Client: Which surface does this 63-residue minibinder cover on its target, a YqcC family protein from Paraglaciecola sp.?

The target sequence is: MVFLQLKLELDCKAFKSLVSIQLKQIFKLLIMPCRYKEVEVLLKKLEKQMTLALLWSDAHPSDVDLNSQAPFACDKIPFEHWLQFIFIPKMTMVVNSRNSLPQNLVLMPMAEQSFLGRSHLSKVLLVIAEIDRWFECFSRESRV

The starting binder is: MSEAERRERLARLLEERLERARERRARERGLAPPTEEERFWEESGGPGETREDFREALRRLAA

Predicted structure:
């Protein structure tokens, strides 16, 4: 009894660290499968709406353009090509590999700027807004 | 303004804001650099500002 109590007292910092690790593992096992599925659904909705809006291209940009150093490759390709050829594939890989989902993803400001004056893209913008809200909510959950 | 000029102004805006985010991250995380994956997603999230600040900056560029 005394040896067990002394061990617990001496290991208090280690015990708190172990509890924190366990809570993170429980979150990953119970919550994250649903979160990855939700992201997968959003990506499929985005592809569908881009296809219906005639934004989904059969022509692949060059590797040089896709390796642009600018954010969103905005100096080389239009935003819809960044979504189709960079964002969706990278996010799909994150989902399939169960890698950490990004914090603070914000696509809507860039989408609004890029789609300005193209009212036929409203359903695409709605899905992008849904993606932004999802990641905002996920970011707040992860801080807790 | 031509399409090329708009793209160049947009690139400068985003690069400037990303540099501020990199500086903020360095202060918060010490001197450890971000991984390539972390850097990519931060670029997609804007320069570490609120979403409304990022949206307002882009509106000013479009005007």
């Amino acid at each position: 009894m005394v040896f067990l109590q002394l061990k617990l007292e001496l290991d208090c910092k280690a015990f708190k660290s172990l509890v924190s690790i366990q809570l993170k593992q429980i979150f990953k096992l119970l919550i994250m499968p649903c979160r990855y599925k939700e992201v997968e659904v959003l990506l499929k909705k985005l592809e569908k709406q881009m296809t219906l809006a005639l934004l989904w291209s059969d022509a692949h940009p060059s590797d040089v353009d896709l390796n642009s150093q600018a954010p969103f490759a905005c100096d080389k390709i239009p935003f819809e090509h960044w979504l189709q050829f960079i964002f969706i594939p990278k996010m799909t890989m994150v989902v399939n590999s169960r890698n950490s989902l990004p914090q603070n993803l914000v696509l809507m400001p860039m989408a609004e700027q890029s789609f300005l004056g193209r009212s036929h893209l409203s359903k695409v913008l709605l899905v992008i807004a849904e993606i932004d809200r999802w990641f905002e909510c996920f970011s707040r959950e992860s801080r807790v | 303004m031509s399409e090329a000029e708009r793209r160049e102004r947009l690139a400068r805006l985003l690069e400037e804001r990303l540099e501020r985010a990199r500086e903020r991250r360095a202060r918060e995380r010490g001197l450890a650099p971000p991984t390539e994956e972390e850097r990519f997603w931060e670029e997609s999230g804007g320069p570490g500002e609120t979403r409304e600040d990022f949206r307002e900056a882009l509106r000013r560029l479009a005007a």

Consultant: Its three helices cover a largely nonpolar patch, including the target's Pro71 and Phe72 loop, the helix bearing Trp82 and Lys90, and the stretch from Pro102 to Met110. All structures and outcomes here are computed predictions, untested by experiment.

Client: The first trial changes binder Ala11 to Leu and Glu37 to Arg. The originals just graze target Cys74 and Val94, respectively.

Consultant: The pair scores below the start, which remains the working design. The variant has no reliable placement on the target, so contacts cannot explain the loss.

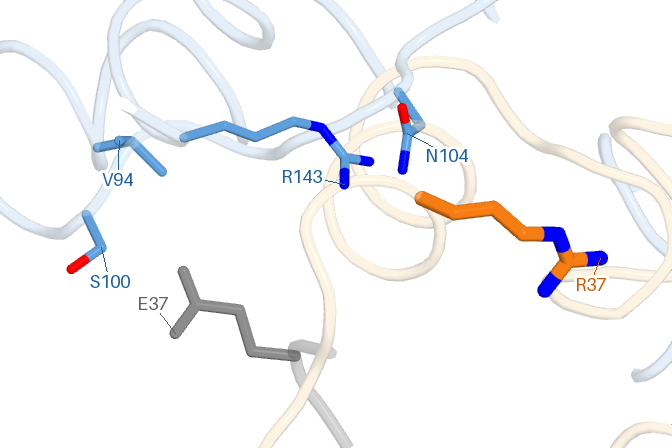
Glu37 to Arg, overlaid on the earlier pose near target Val94 and Ser100, with the old side chain gray, the new orange and target residues blue. These views use one predicted model apiece and draw its polar contacts as dashes; the description keeps to bonds found in a majority of the models.

Client: What about Glu43 to Ser with Glu49 to Leu, in the binder's loop? Glu43 brushes target Pro71 and Phe72, while Glu49 has no lasting partner.

Consultant: The calculation favors this, and both mutations enter the working design. Leu49 rests against target Pro71, and Ser43 lightly touches Gln69. Covering the proline ring with a nonpolar side chain plausibly helps, though neither mutation is tested alone.

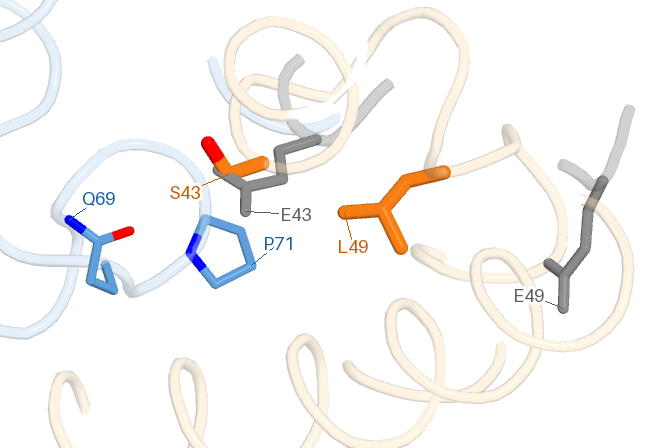
Glu43 to Ser and Glu49 to Leu, with target Gln69 and Pro71.

Client: Next come Gly46 to Ile in that loop and Leu58 to Gln in helix 3. The glycine skims target Asn104 and Val106, and the leucine lies against Gln113.

Consultant: Predicted binding is far weaker, with no dependable pose. The loop may lack room for a branched side chain, or position 58 may need to stay nonpolar.

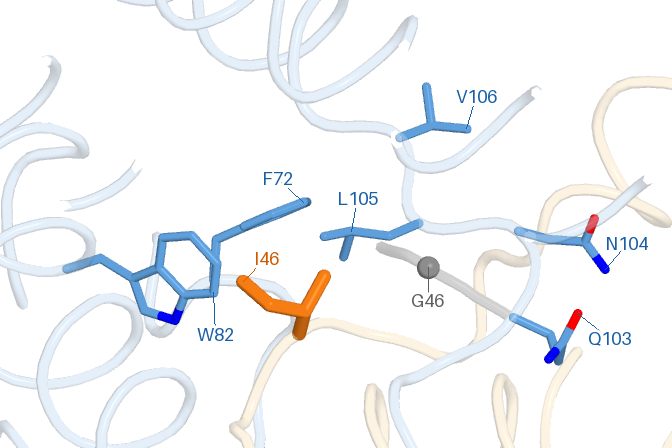
Gly46 to Ile, overlaid on the earlier pose near target Trp82, Asn104 and Val106.

Client: And Ala11 to Asn with Leu58 to Asp? In the working design they contact target Asp75 and Gln113, respectively.

Consultant: That variant is disfavored, and its placement is uncertain. Partly burying a charge at 58 could be costly, but Asn11 may contribute too.

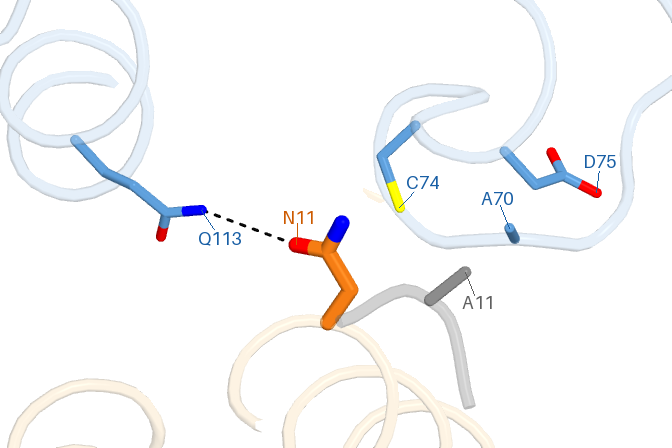
Ala11 to Asn, with target Cys74 and Asp75.

Client: Suppose helix 3 takes Phe54 to Asn and Leu58 to Val. Phe54 sits against target Phe72, Pro109 and Met110, and Leu58 against Gln113.

Consultant: It scores far below the working design, and no trustworthy pose emerges. Removing an aromatic ring from that hydrophobic cluster is a likely cause, though the shorter valine is also a suspect.

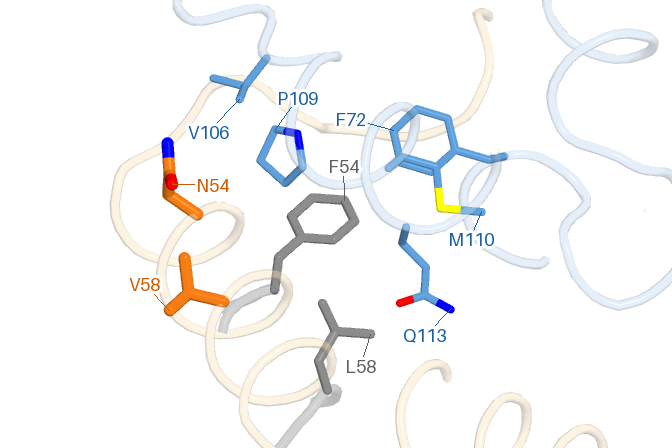
Phe54 to Asn and Leu58 to Val, overlaid on the earlier pose near target Phe72, Pro109, Met110 and Gln113.

Client: How do Pro47 to Tyr and Leu58 to Phe fare? The loop proline just reaches target Asn104, and the leucine meets Gln113.

Consultant: Predicted binding is far stronger, so both are carried forward. Phe58 spreads across target Pro109, Met110 and Gln113, while Tyr47 lies on Gln103 and Asn104, hydrogen bonding to the latter. Broader nonpolar coverage may explain the gain, but this trial cannot divide the credit.

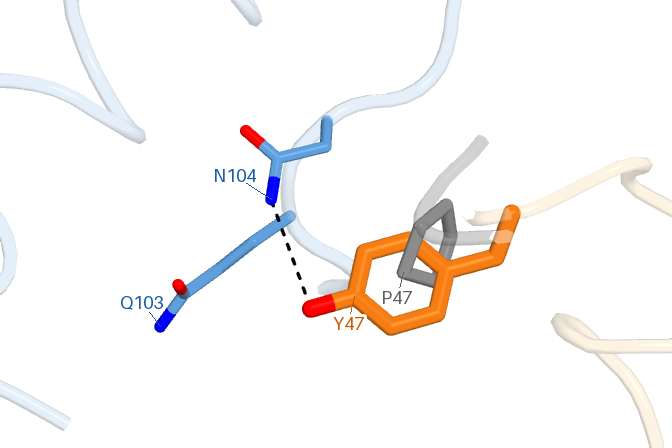
Pro47 to Tyr, with target Gln103 and Asn104.

Client: In helix 1, binder Glu15 has only glancing contact with target Gln69 and Pro71. What does Glu15 to Pro do?

Consultant: The calculation strongly disfavors it. Pro15 does settle against Pro71, but binder Arg7 loses its contacts with target Asp75 and Ile77. Proline lacks the backbone hydrogen that a helix uses, so it probably distorts this one.

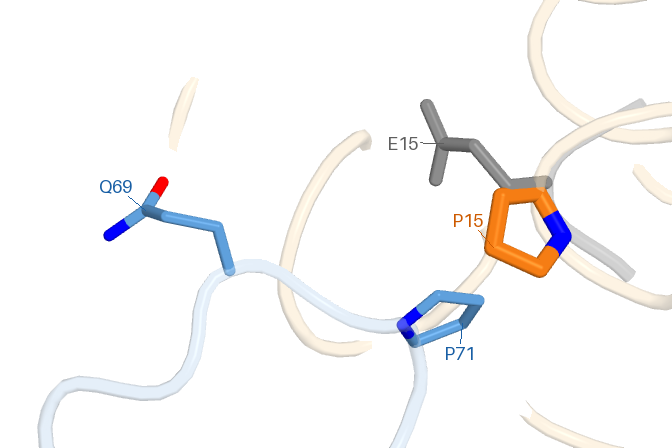
Glu15 to Pro, with target Gln69 and Pro71.

Client: Take Phe40 to His with Phe58 to Met. Phe40, in helix 2, leans on target Ile86 and Lys90, and Phe58 covers Pro109, Met110 and Gln113.

Consultant: Together they score below the working design. His40 stays on Lys90, adding a backbone hydrogen bond, but leaves Ile86. Met58 retains only Gln113. Reduced hydrophobic contact at either site could be responsible.

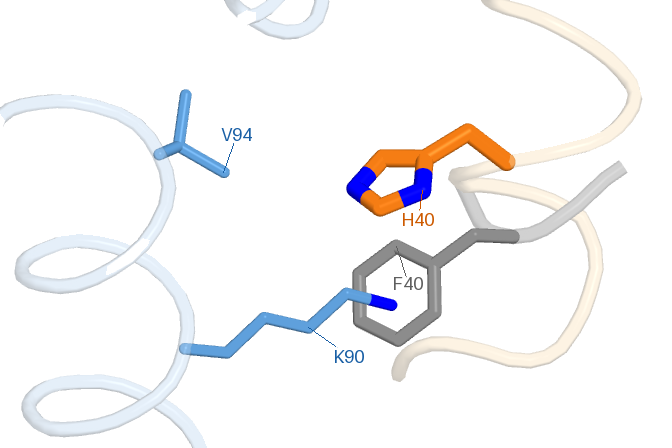
Phe40 to His near target Lys90 and Val94, with the old binder overlaid on the new pose.

Client: What of Arg7 to Glu and Leu10 to Val? Arg7 touches target Asp75 and Pro78 and hydrogen bonds to the Ile77 backbone, while Leu10 contacts Cys74.

Consultant: Predicted binding is much weaker. Neither new residue holds a contact, the binder shifts, and its Ser44 loses hydrogen bonds to target Phe72 and Trp82. Glutamate cannot donate arginine's hydrogen bond and may be repelled by Asp75, and valine may be too short.

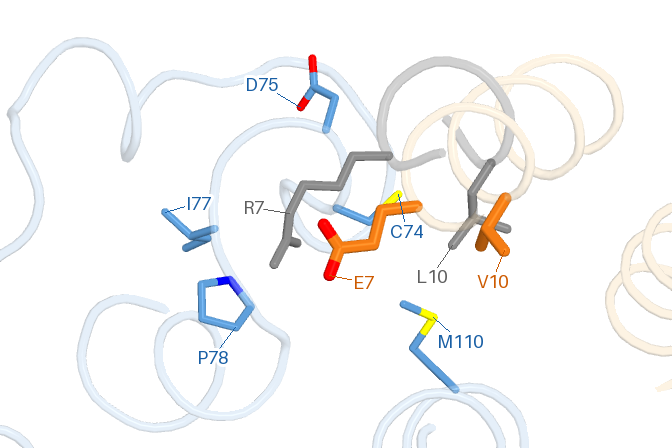
Arg7 to Glu and Leu10 to Val, with target Cys74, Asp75, Ile77 and Pro78.

Client: Binder Glu37 forms a salt bridge with target Lys90. Does Glu37 to Asp matter?

Consultant: It scores about level, and the working design keeps glutamate. The shorter Asp37 gives up the bridge and merely brushes target Ser100, suggesting that this charge pair adds little.

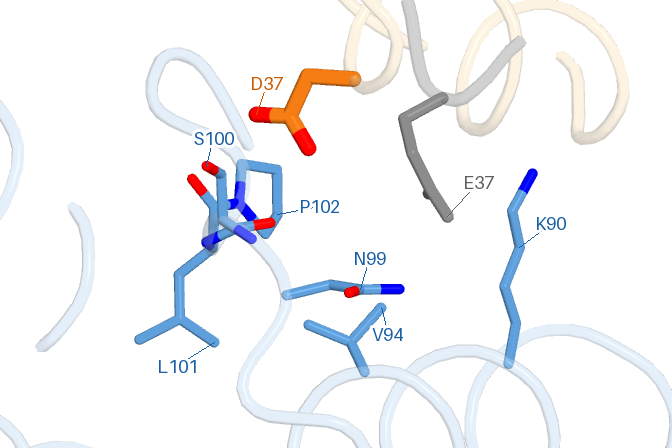
Glu37 to Asp, with target Lys90 and Ser100.

Client: And Leu10 to Gln alone, where the leucine rests on target Cys74?

Consultant: That is heavily disfavored, leaving the binder without a credible pose. Glutamine is of similar size but polar, so nonpolar character seems important here, for the contact or for the binder's own fold.

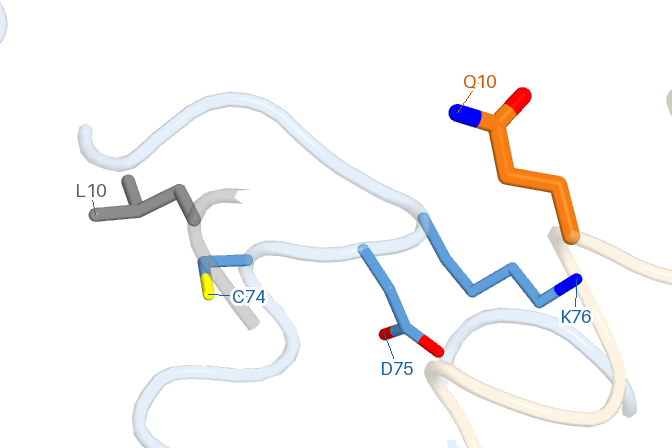
Leu10 to Gln, overlaid on the earlier pose near target Cys74, Asp75 and Lys76.

Client: Another trial pairs Arg7 to Val with Arg51 to Leu. Arg7 engages target Asp75, Ile77 and Pro78. Arg51, in helix 3, lies on Val106 and forms a salt bridge with Asp132.

Consultant: Predicted binding weakens. Val7 keeps only Asp75, and Leu51 contacts target Pro109 instead of its old partners. Losing the hydrogen bond, the salt bridge or both probably outweighs the new packing.

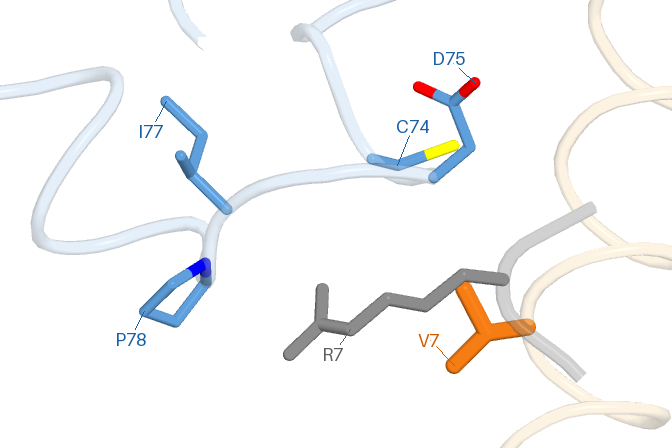
Arg7 to Val, with target Asp75, Ile77 and Pro78.

Client: What happens with Leu18 to Phe and Tyr47 to Phe? Leu18, in helix 1, meets target Pro71. Tyr47 contacts Gln103 and hydrogen bonds to Asn104.

Consultant: The result scores below the working design. Phe18 reaches target Phe72 as well as Pro71, but Phe47 retains only Gln103, and binder Ser44 loses its bond to target Trp82. Either the missing hydroxyl or extra bulk at 18 might account for it.

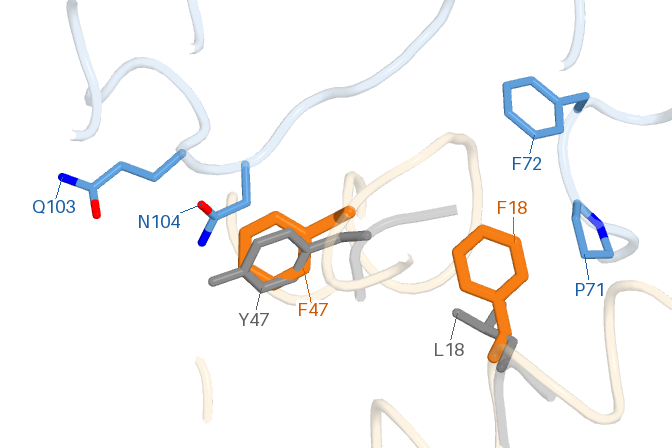
Leu18 to Phe and Tyr47 to Phe, with target Pro71, Phe72, Gln103 and Asn104.

Client: How about Leu18 to Glu, at that same contact with target Pro71?

Consultant: Far weaker binding is predicted, and the binder cannot be placed with confidence. A carboxylate is presumably a poor partner for the nonpolar proline ring.

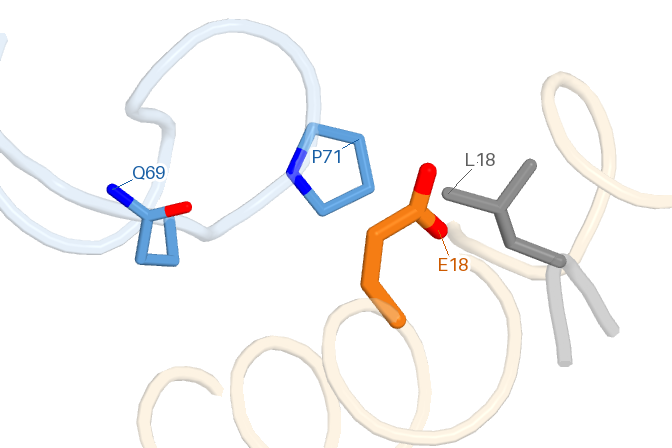
Leu18 to Glu, overlaid on the earlier pose near target Gln69 and Pro71.

Client: Back at the contact with target Cys74, what comes of Leu10 to Ile?

Consultant: The calculation disfavors it. Ile10 hardly reaches Cys74. Since isoleucine is also hydrophobic but branches nearer the backbone, shape appears to count too.

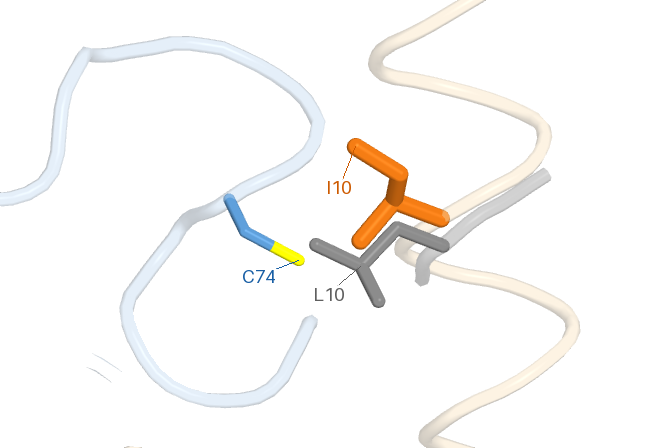
Leu10 to Ile, with target Cys74.

Client: And Phe40 to Leu, replacing the ring that lies on target Ile86 and Lys90?

Consultant: This scores above the working design and replaces it. Leu40 makes a backbone hydrogen bond to Lys90, and binder Glu37 and Tyr47 gain contact with target Pro102, although the Glu37 salt bridge and the Ser44 bond to Trp82 go. A smaller, still nonpolar side chain may let helix 2 seat better. His40 makes the backbone bond too, so that bond is no guarantee of a gain.

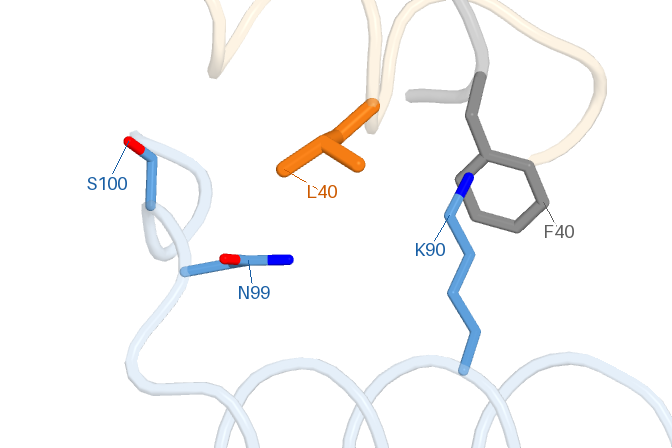
Phe40 to Leu near target Lys90, Asn99 and Ser100, with the old binder overlaid on the new pose.

Client: In the loop, consider Ser44 to Ala with Tyr47 to Lys. Ser44 shares a backbone hydrogen bond with target Phe72, and Tyr47 now sits on Pro102.

Consultant: The pair scores far lower, with no reliable pose. Alanine could still make that backbone bond, so the cause may be the lost serine hydroxyl or a charge beside Pro102.

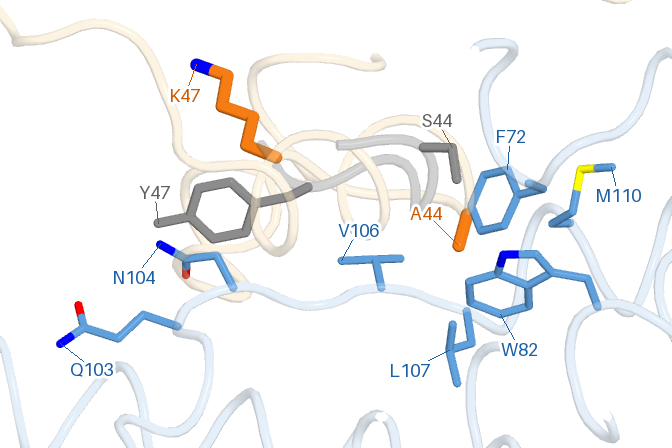
Ser44 to Ala and Tyr47 to Lys, overlaid on the earlier pose near target Phe72, Trp82, Gln103 and Asn104.

Client: What about Tyr47 to Pro, restoring the starting residue where tyrosine meets target Pro102?

Consultant: It is favored and joins the working design. Pro47 nestles against target Pro102 and Leu105, and binder Ser44 gains hydrogen bonds to the backbone of Leu66 and Ser68, though Phe58 leaves Met110. Proline may stiffen the loop in a suitable shape. This hints that Phe58 drives the earlier paired gain, although position 40 now differs.

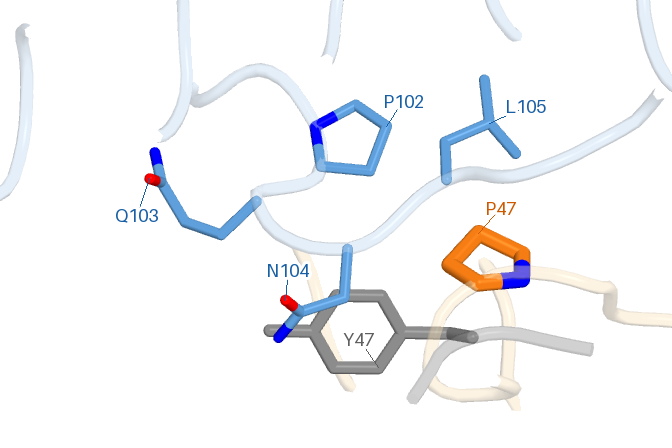
Tyr47 to Pro, with target Pro102 and Leu105.

Client: Which design comes out best overall?

Consultant: This one, which scores far above the start and has a confidently predicted interface. It carries Phe40 to Leu, Glu43 to Ser, Glu49 to Leu and Leu58 to Phe.

Its sequence is: MSEAERRERLARLLEERLERARERRARERGLAPPTEEERLWESSGGPGLTREDFREAFRRLAA

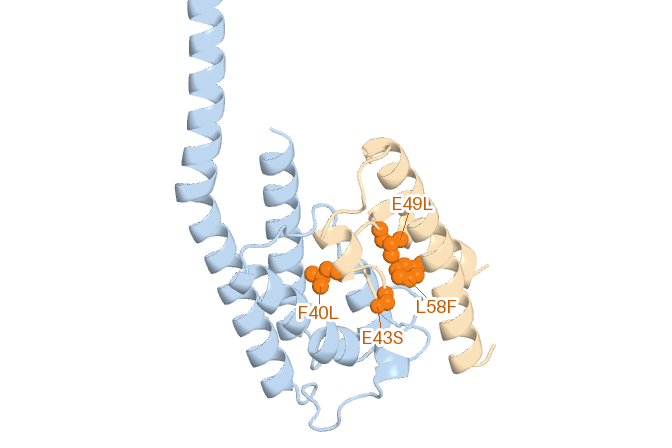
The whole final complex, with the target pale blue, the binder pale orange and side chains that differ from the start as orange spheres.

Client: So what does this target want from a binder?

Consultant: The predictions favor well-fitted nonpolar side chains on three patches. Binder Leu14, Leu18 and Leu49 gather around target Pro71. Leu40 and Trp41 cover the target's Lys90 helix, with leucine preferred to phenylalanine at 40. The aromatic Phe54 and Phe58 cover the area around target Pro109.

They also favor a binder loop with proline at 47 and small residues at 44 to 46, lying close enough to hydrogen bond with the target's backbone. Binder Arg7 supplies hydrogen bonds near target Asp75, and Arg51 pairs with Asp132. Several of these preferences rest on paired mutations, and those for Leu14, Trp41 and Gly45 on contacts alone.

The clearest things to avoid are proline at 15 within helix 1, a negative charge at 18, and a polar or beta-branched residue at 10, even though Leu10 is not among the final design's main contacts.